# Side-chain swaps in a minibinder against an HTH asnC-type domain-containing protein

The target is an HTH asnC-type domain-containing protein.

Target sequence: MLDETDRRLLTALQKNAHLTAQELGQQLNLSSSQAGRRRQRLEADGYIRGYHARLDPVRMGLNVQGFVQVHLGTHGPEHSASFARLMATRPEIVSVWTMTGDADYLLRVYCDDLPSLNRLIHDVLLPHQAVSRVHSQIVMDQLKQDGPLPT

Starting binder sequence: GILHKIAVALKIPDRKLRFGVLNSLIAPFQVLSFEGDKRKGELRVVLQSEDTPEQQVEYVKQALRENGLSEDNILSVKHQ

Structure prediction before any mutation:
Amino acid sequence: MLDETDRRLLTALQKNAHLTAQELGQQLNLSSSQAGRRRQRLEADGYIRGYHARLDPVRMGLNVQGFVQVHLGTHGPEHSASFARLMATRPEIVSVWTMTGDADYLLRVYCDDLPSLNRLIHDVLLPHQAVSRVHSQIVMDQLKQDGPLPT
Amino acid sequence: GILHKIAVALKIPDRKLRFGVLNSLIAPFQVLSFEGDKRKGELRVVLQSEDTPEQQVEYVKQALRENGLSEDNILSVKHQ
Repeated sequence: MLDETDRRLLTALQKNAHLTAQELGQQLNLSSSQAGRRRQRLEADGYIRGYHARLDPVRMGLNVQGFVQVHLGTHGPEHSASFARLMATRPEIVSVWTMTGDADYLLRVYCDDLPSLNRLIHDVLLPHQAVSRVHSQIVMDQLKQDGPLPT
Repeated sequence: GILHKIAVALKIPDRKLRFGVLNSLIAPFQVLSFEGDKRKGELRVVLQSEDTPEQQVEYVKQALRENGLSEDNILSVKHQ
């Protein structure tokens, strides 16, 4: 169960993950040891799932961001598992969701360029026996980055 | 200049030809979306450029010809 101090700690960490236990304590009116124990508990309990660098796709040469909807023509546990394994092999596919509505999956993808996205769709996804249709939309501009979760 | 959009449906049953036609469209257009439909054998695209709608259609025909196809493969063109 999160108390208000836990929520404030999580808010501070989402803004700056480099905060020390001393700095967290100063912000939260806690001792360094109290702040450290809270952080460790929140990590152990799975509220804090990890710490990761966030890269700039354009600087990395990943000039195309797309959202890809996949429709399966053949359903079943073996076909779904086979397709999930295929998706897991592709580093271009950074997120996958199962969706309500018409599409079975939504993928967020980063590719070097549009020919690379075309290859992913036509040479990797569409040839899979379970797949019937793939619809790709190209992001023109991302107006808001992935922000912190509300606490 | 003013940007024009067209939505184009192409009948191209061969997957490798759908790939090739899309690649040929990248030069004259900003490709906004594309959809491959394996059952229908279709490539559907939404394309944008500063060219007139008439010139846009000519570029689509050129992309088809570069891949051994023709304007007979065009199911529809909608200007948006």

All structures here are predicted, and every statement about binding is computed from them rather than measured.

(1) The first mutant changes binder leucine 32 to isoleucine in the second strand, where the leucine rests against target Met140 and forms a backbone hydrogen bond with target Ile138. This swap should make binding weaker, so the starting design remains the parent sequence, the best so far and the basis of the next mutant. Ile32 keeps the backbone bond but loses Met140, while binder Arg15 and Val31 stop packing against target His122 and Leu114, respectively. A side chain that branches closer to the backbone may fit this strand pairing less comfortably.

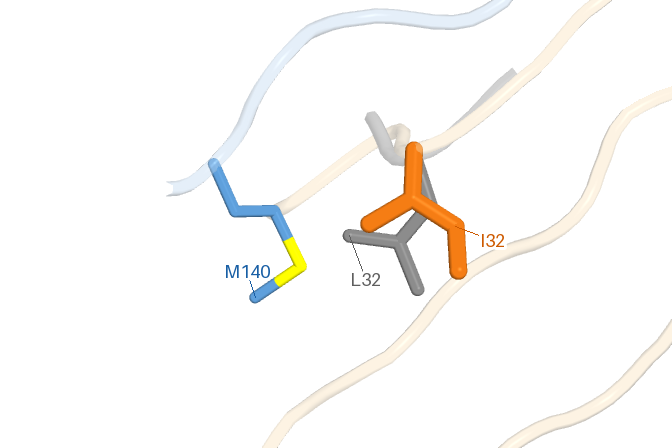
Binder leucine 32 to isoleucine is shown beside target Met140, with the old side chain gray, the new one orange and the target blue. Each close-up shows one of several predicted models, with close polar atoms joined by dashes; the text counts only contacts that most of the models share.

(2) Binder arginine 15 is changed to lysine in the first helix. The arginine lies against target His122 and Pro127, hydrogen-bonds to the His122 backbone and forms a salt bridge with Asp123. The mutant is predicted to bind far less strongly than the parent sequence. It cannot be placed reliably on the target, so its contacts are unknown. Since lysine keeps the charge, the reach or flat guanidinium group of arginine probably matters.

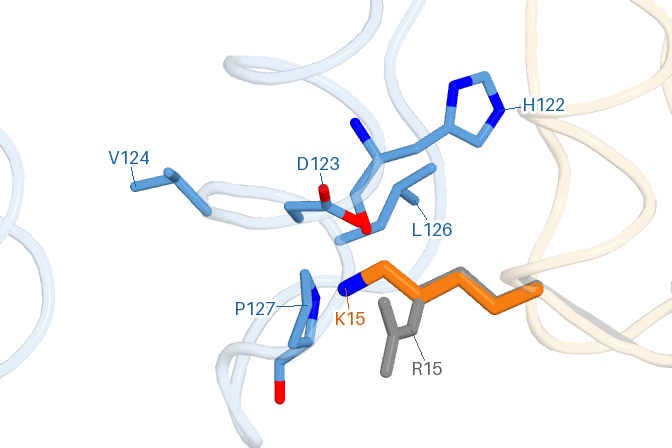
Binder arginine 15 to lysine is overlaid on the parent's pose, near target His122, Asp123 and Pro127.

(3) Three binder swaps come together: phenylalanine 34 to valine, lysine 38 to threonine and arginine 39 to proline. Phe34, on the second strand, nestles among target Leu117, Ile121, His122 and Ser136. In the following loop, Lys38 hydrogen-bonds to the target backbone at Leu126, His128, Val131 and Ser132, while Arg39 only grazes Ser132. The predicted strength of binding shrinks sharply, and no dependable complex emerges. A smaller hydrophobic anchor, lost hydrogen bonds and a stiffened loop could each contribute.

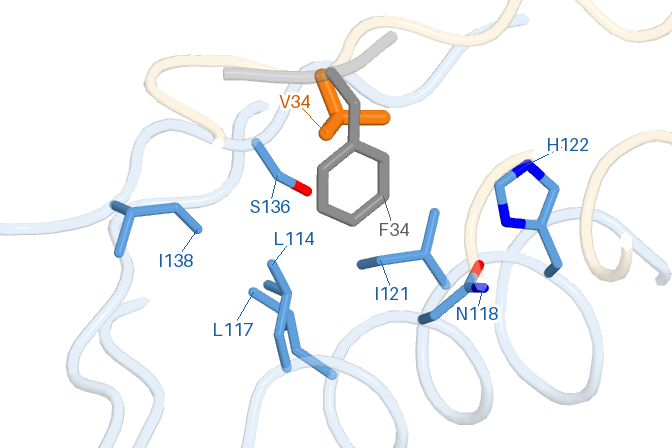
Binder phenylalanine 34 to valine is overlaid on the parent's pose, among target Leu117, Ile121, His122 and Ser136.

(4) Binder leucine 22, which leans on target Asn118 from the first helix, is changed to glutamate. The prediction flags a possible large loss of affinity. The bound arrangement is uncertain, but a carboxylate here would plausibly have to shed water without gaining a positive partner.

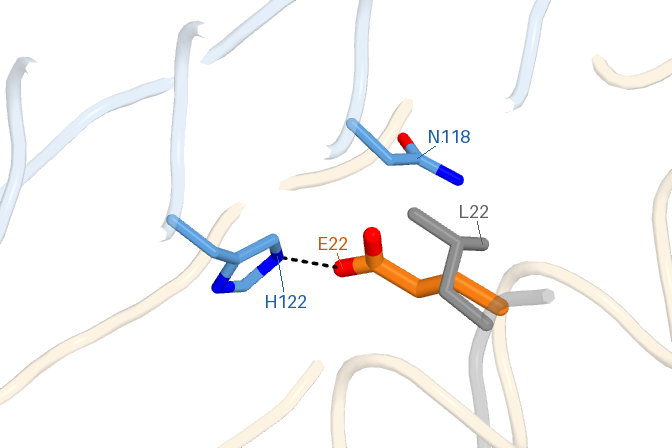
Binder leucine 22 to glutamate is shown with target Asn118 and His122.

(5) Binder arginine 18, in the first helix and only just in reach of target His122, is changed to proline. Introducing this swap should weaken binding greatly. No trustworthy pose results. Proline lacks the amide hydrogen that a helix needs, so it probably distorts the segment that presents binder Arg15, Phe19 and Leu22 to the target.

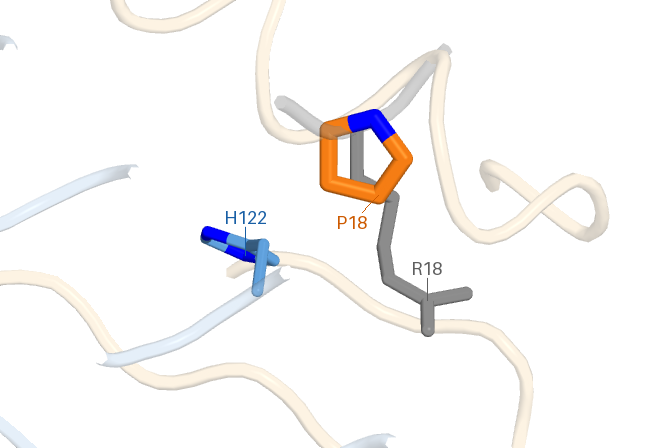
Binder arginine 18 to proline is shown beside target His122.

(6) This mutant changes binder phenylalanine 19 to methionine, valine 31 to lysine and leucine 32 to isoleucine. The helical Phe19 covers target Asn118, Arg119 and His122, while Val31 and Leu32 on the strand meet target Leu114 and Met140, respectively. The mutant is expected to bind much less strongly than the parent sequence, and its placement is unresolved. Ile32 is already unfavorable alone; removing a ring and setting a charge beside Leu114 may add to the cost.

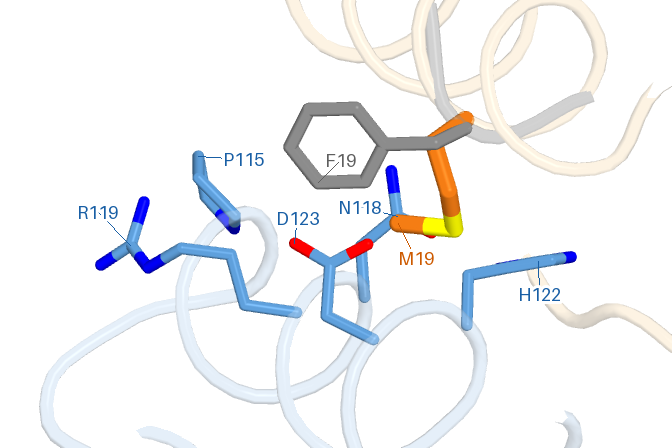
Binder phenylalanine 19 to methionine is superimposed on the parent's pose, with target Asn118, Arg119 and His122.

(7) Binder arginine 39, the loop residue that grazes target Ser132, is changed to glutamate. The computed strength of binding grows markedly, and this mutant becomes the parent sequence. Glu39 makes equally slight contact with Ser132, so the contacts do not explain the gain. One possibility is that it removes an unfavorable positive charge from a loop that binds near target Arg133.

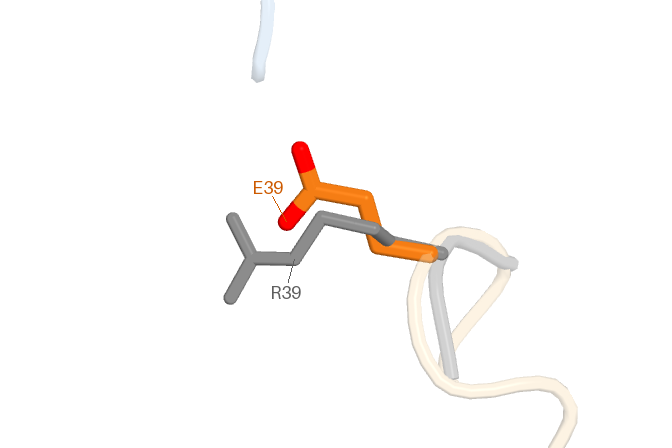
Binder arginine 39 to glutamate is shown with no target residue close enough to draw.

(8) The next mutant changes binder arginine 18 to alanine, asparagine 23 to phenylalanine and glutamate 35 to arginine. On the helix, Arg18 brushes target His122 and Asn23 hydrogen-bonds to target Asn118; on the strand, Glu35 forms a salt bridge with target Arg133 and touches His135. The calculation points to a possible steep fall in affinity and gives no reliable pose. Phenylalanine cannot supply the side-chain hydrogen bond, and Arg35 may repel Arg133, but the swaps cannot be judged separately.

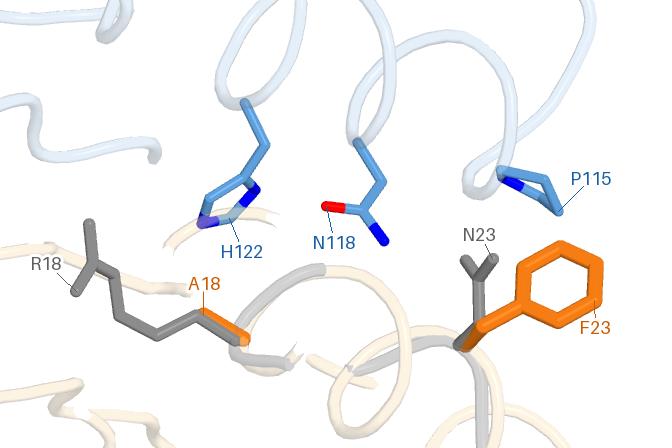
Binder asparagine 23 to phenylalanine and arginine 18 to alanine are overlaid on the parent's pose, with target Pro115, Asn118 and His122.

(9) Binder asparagine 23 is changed to glutamine, leucine 47 to methionine and tyrosine 59 to isoleucine. Asn23 bonds to target Asn118, whereas Leu47 in the third strand and Tyr59 in the second helix make no lasting target contact. Together these swaps should make binding tighter, and all three are carried forward. Gln23 keeps the hydrogen bond and also reaches target Pro115, and binder Glu39 settles against target Ser132. The longer amide is a plausible cause, although Met47 and Ile59, still without steady contacts, could act through the fold.

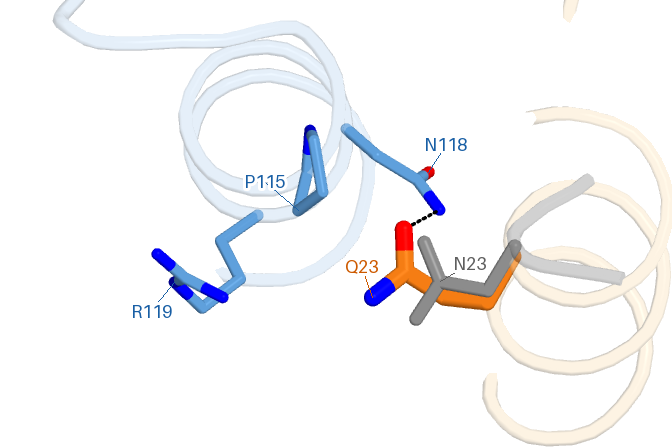
Binder asparagine 23 to glutamine is shown with target Pro115, Asn118 and Arg119.

(10) Binder arginine 15 is changed to histidine, glutamine 23 to histidine and glutamate 35 to lysine. Arg15 and Glu35 form salt bridges with target Asp123 and Arg133, respectively, and Gln23 bonds to target Asn118. Modelled binding is far weaker than that of the parent sequence. All of these polar links disappear: His15 merely skims the target, His23 retains only Pro115, and Lys35 only His135. Their combined loss probably accounts for the result.

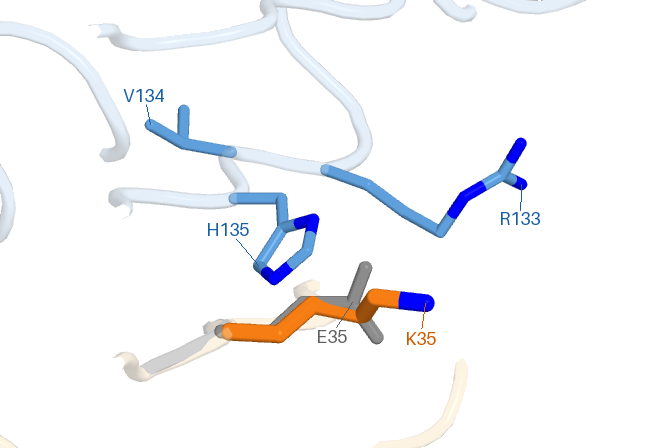
Binder glutamate 35 to lysine is shown with target Arg133, Val134 and His135.

(11) This mutant changes binder phenylalanine 34 to isoleucine, aspartate 37 to phenylalanine and glutamate 39 to glutamine. Phe34 here contacts target Leu117, Ile121, His122, Ser136 and Ile138, while Asp37, at the strand's end, meets target Arg133, and Glu39 meets Ser132. Predicted binding strength drops steeply. Ile34 keeps its backbone bond to Ser136 but packs against Ile121 alone, Phe37 stays on Arg133, and Gln39 loosens from Ser132. New contacts from binder Val31 to target Ile138 and binder Lys38 to target Leu126 do not compensate. An underfilled site around position 34 seems likely, though that swap is not isolated.

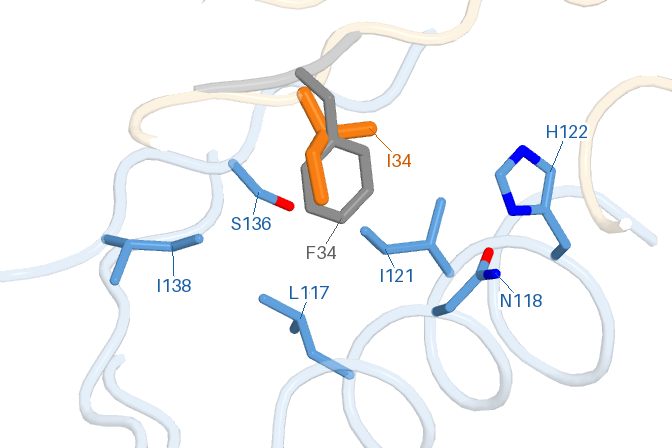
Binder phenylalanine 34 to isoleucine is shown among target Leu117, Ile121, His122, Ser136 and Ile138.

(12) Binder leucine 22, lying against target Asn118, is changed to tyrosine. A large loss of affinity is flagged by the prediction. Tyr22 still meets Asn118, but binder Phe19 loses its backbone hydrogen bond to that residue, and binder Val31 leaves target Leu114. The ring may wedge the surfaces apart. Taken with the glutamate mutant, this suggests a site suited to a moderately sized nonpolar side chain.

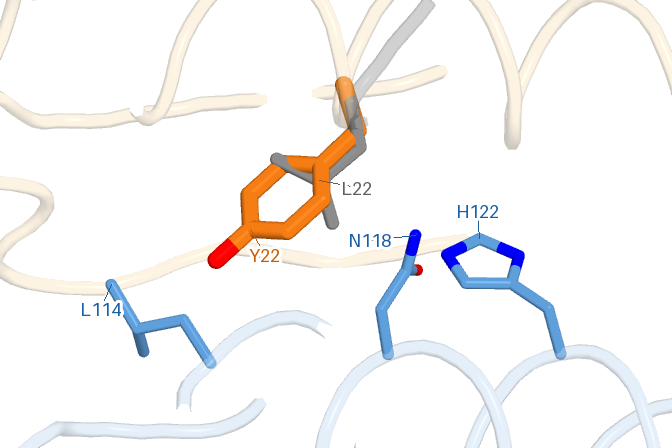
Binder leucine 22 to tyrosine is shown with target Leu114, Asn118 and His122.

(13) Binder lysine 38, whose side chain bonds to the backbone of target Leu126, His128 and Val131, is changed to histidine. With this swap, binding should be weaker. His38 keeps the bond to Leu126, now packing there too, and the backbone pairing with Ser132, but loses His128 and Val131. A flexible chain ending in an ammonium group can apparently serve several carbonyls of this target loop, as a short, rigid imidazole cannot.

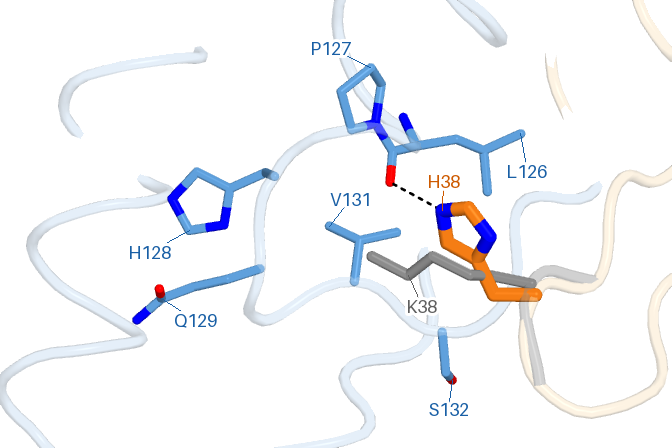
Binder lysine 38 to histidine is shown with target Leu126, His128, Val131 and Ser132.

(14) Binder glutamate 39, resting on target Ser132, is changed to asparagine. The mutant is predicted to bind about as strongly as the parent sequence, which keeps Glu39. Asn39 hardly reaches Ser132, so neither that contact nor the negative charge appears essential. The earlier gain at this position may therefore owe more to the removal of arginine.

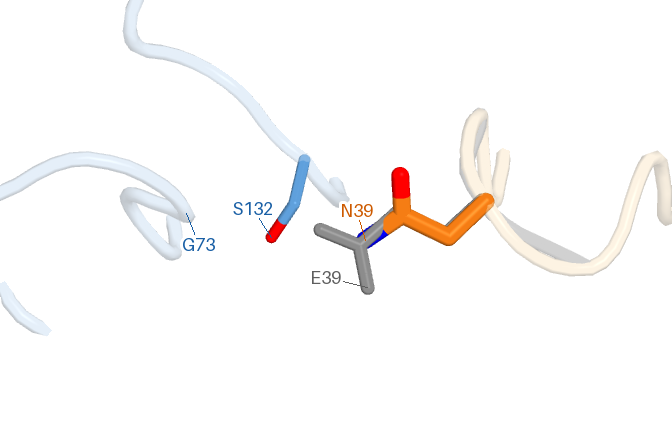
Binder glutamate 39 to asparagine is shown with target Gly73 and Ser132.

(15) Binder arginine 18, in marginal contact with target His122, is changed to tyrosine. The expected strength of binding grows, and Tyr18 joins the parent sequence. Its ring lies against target His122 and Leu126. Binder Asp37 gains a salt bridge with target Arg133, binder Lys38 packs against Leu126, and binder Phe19 trades His122 for Asp123. Meanwhile, binder Arg15 loses its bond to the His122 backbone and its salt bridge with Asp123. The aromatic packing and accompanying adjustments seem to outweigh these losses.

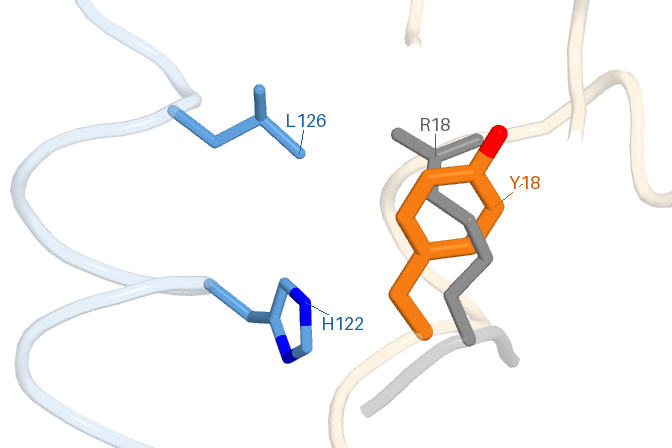
Binder arginine 18 to tyrosine is shown with target His122 and Leu126.

(16) Binder phenylalanine 34, seated among target Leu117, Ile121, His122 and Ser136, is changed to tyrosine. The prediction signals a possible loss of affinity. Tyr34 keeps the same neighbors, but binder Phe19 and Val31 part from target Asp123 and Leu114, and binder Asp37 loses its salt bridge. The hydroxyl may be awkward in this largely nonpolar site, shifting the binder enough to disturb contacts elsewhere.

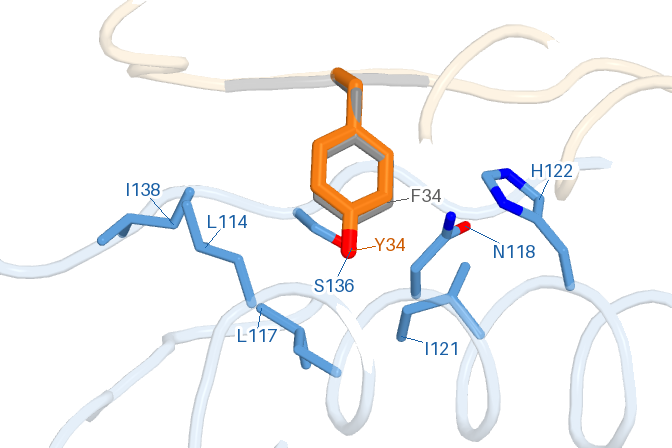
Binder phenylalanine 34 to tyrosine is shown among target Leu117, Ile121, His122 and Ser136.

(17) Binder tyrosine 18 is changed to arginine, isoleucine 26 to methionine and valine 31 to isoleucine. Tyr18 covers target His122 and Leu126, the helical Ile26 touches target Leu114 and Pro115, and Val31 also meets Leu114. These swaps should weaken binding, and none is kept. Met26 adds target Asn118 and Ile31 retains Leu114, but Arg18 only brushes His122. Binder Arg15 recovers its polar bonds and Phe19 returns to His122, while Asp37 loses its salt bridge. This largely reverses the changes seen with Tyr18, making loss of that ring the likeliest cause, although the other swaps are untested alone.

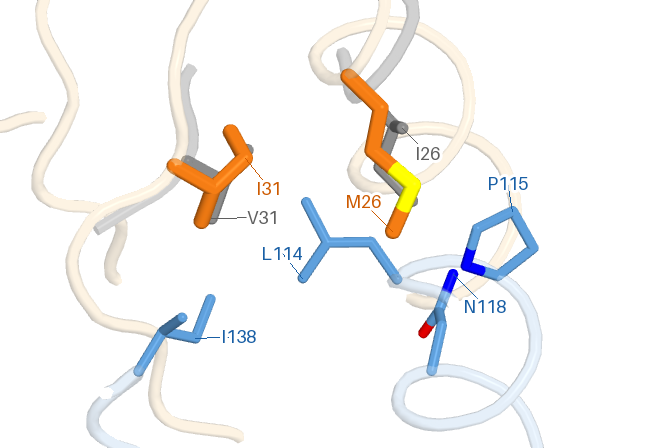
Binder isoleucine 26 to methionine and valine 31 to isoleucine are shown with target Leu114, Pro115, Asn118 and Ile138.

The best design overall is mutant 15, which is predicted to bind far more strongly than the start and has a confidently modelled interface. It carries arginine 18 to tyrosine, asparagine 23 to glutamine, arginine 39 to glutamate, leucine 47 to methionine and tyrosine 59 to isoleucine.

Final binder sequence: GILHKIAVALKIPDRKLYFGVLQSLIAPFQVLSFEGDKEKGELRVVMQSEDTPEQQVEIVKQALRENGLSEDNILSVKHQ

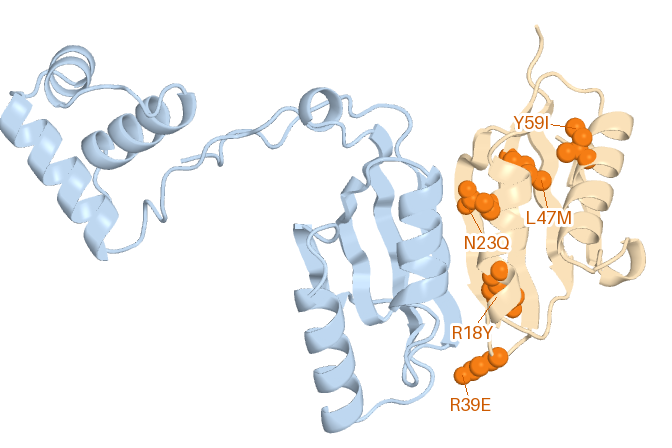
The whole final complex is shown with the target pale blue, the binder pale orange and the side chains that differ from the start as orange spheres.

The predictions favor a binder whose strand pairs with the target backbone at Val134, Ser136 and Ile138. Along this strand and the loop beyond, they prefer phenylalanine at 34 against target Leu117 and Ile121, leucine over isoleucine at 32, and lysine at 38 for the backbone of the target loop. Acidic residues at binder positions 35 and 37 suit target Arg133, although both are changed only in combination, and position 39 accepts glutamate or asparagine.

On the binder helix, the predictions favor arginine at 15, tyrosine at 18 over target His122 and Leu126, leucine at 22 and, less certainly, glutamine at 23 bonding to target Asn118. The nonpolar binder residues Phe19, Ile26 and Val31 complete the surface. The disfavored choices are lysine at 15, proline at 18, an acidic or bulky residue at 22, tyrosine or probably a smaller branched residue at 34, histidine at 38 and arginine at 39.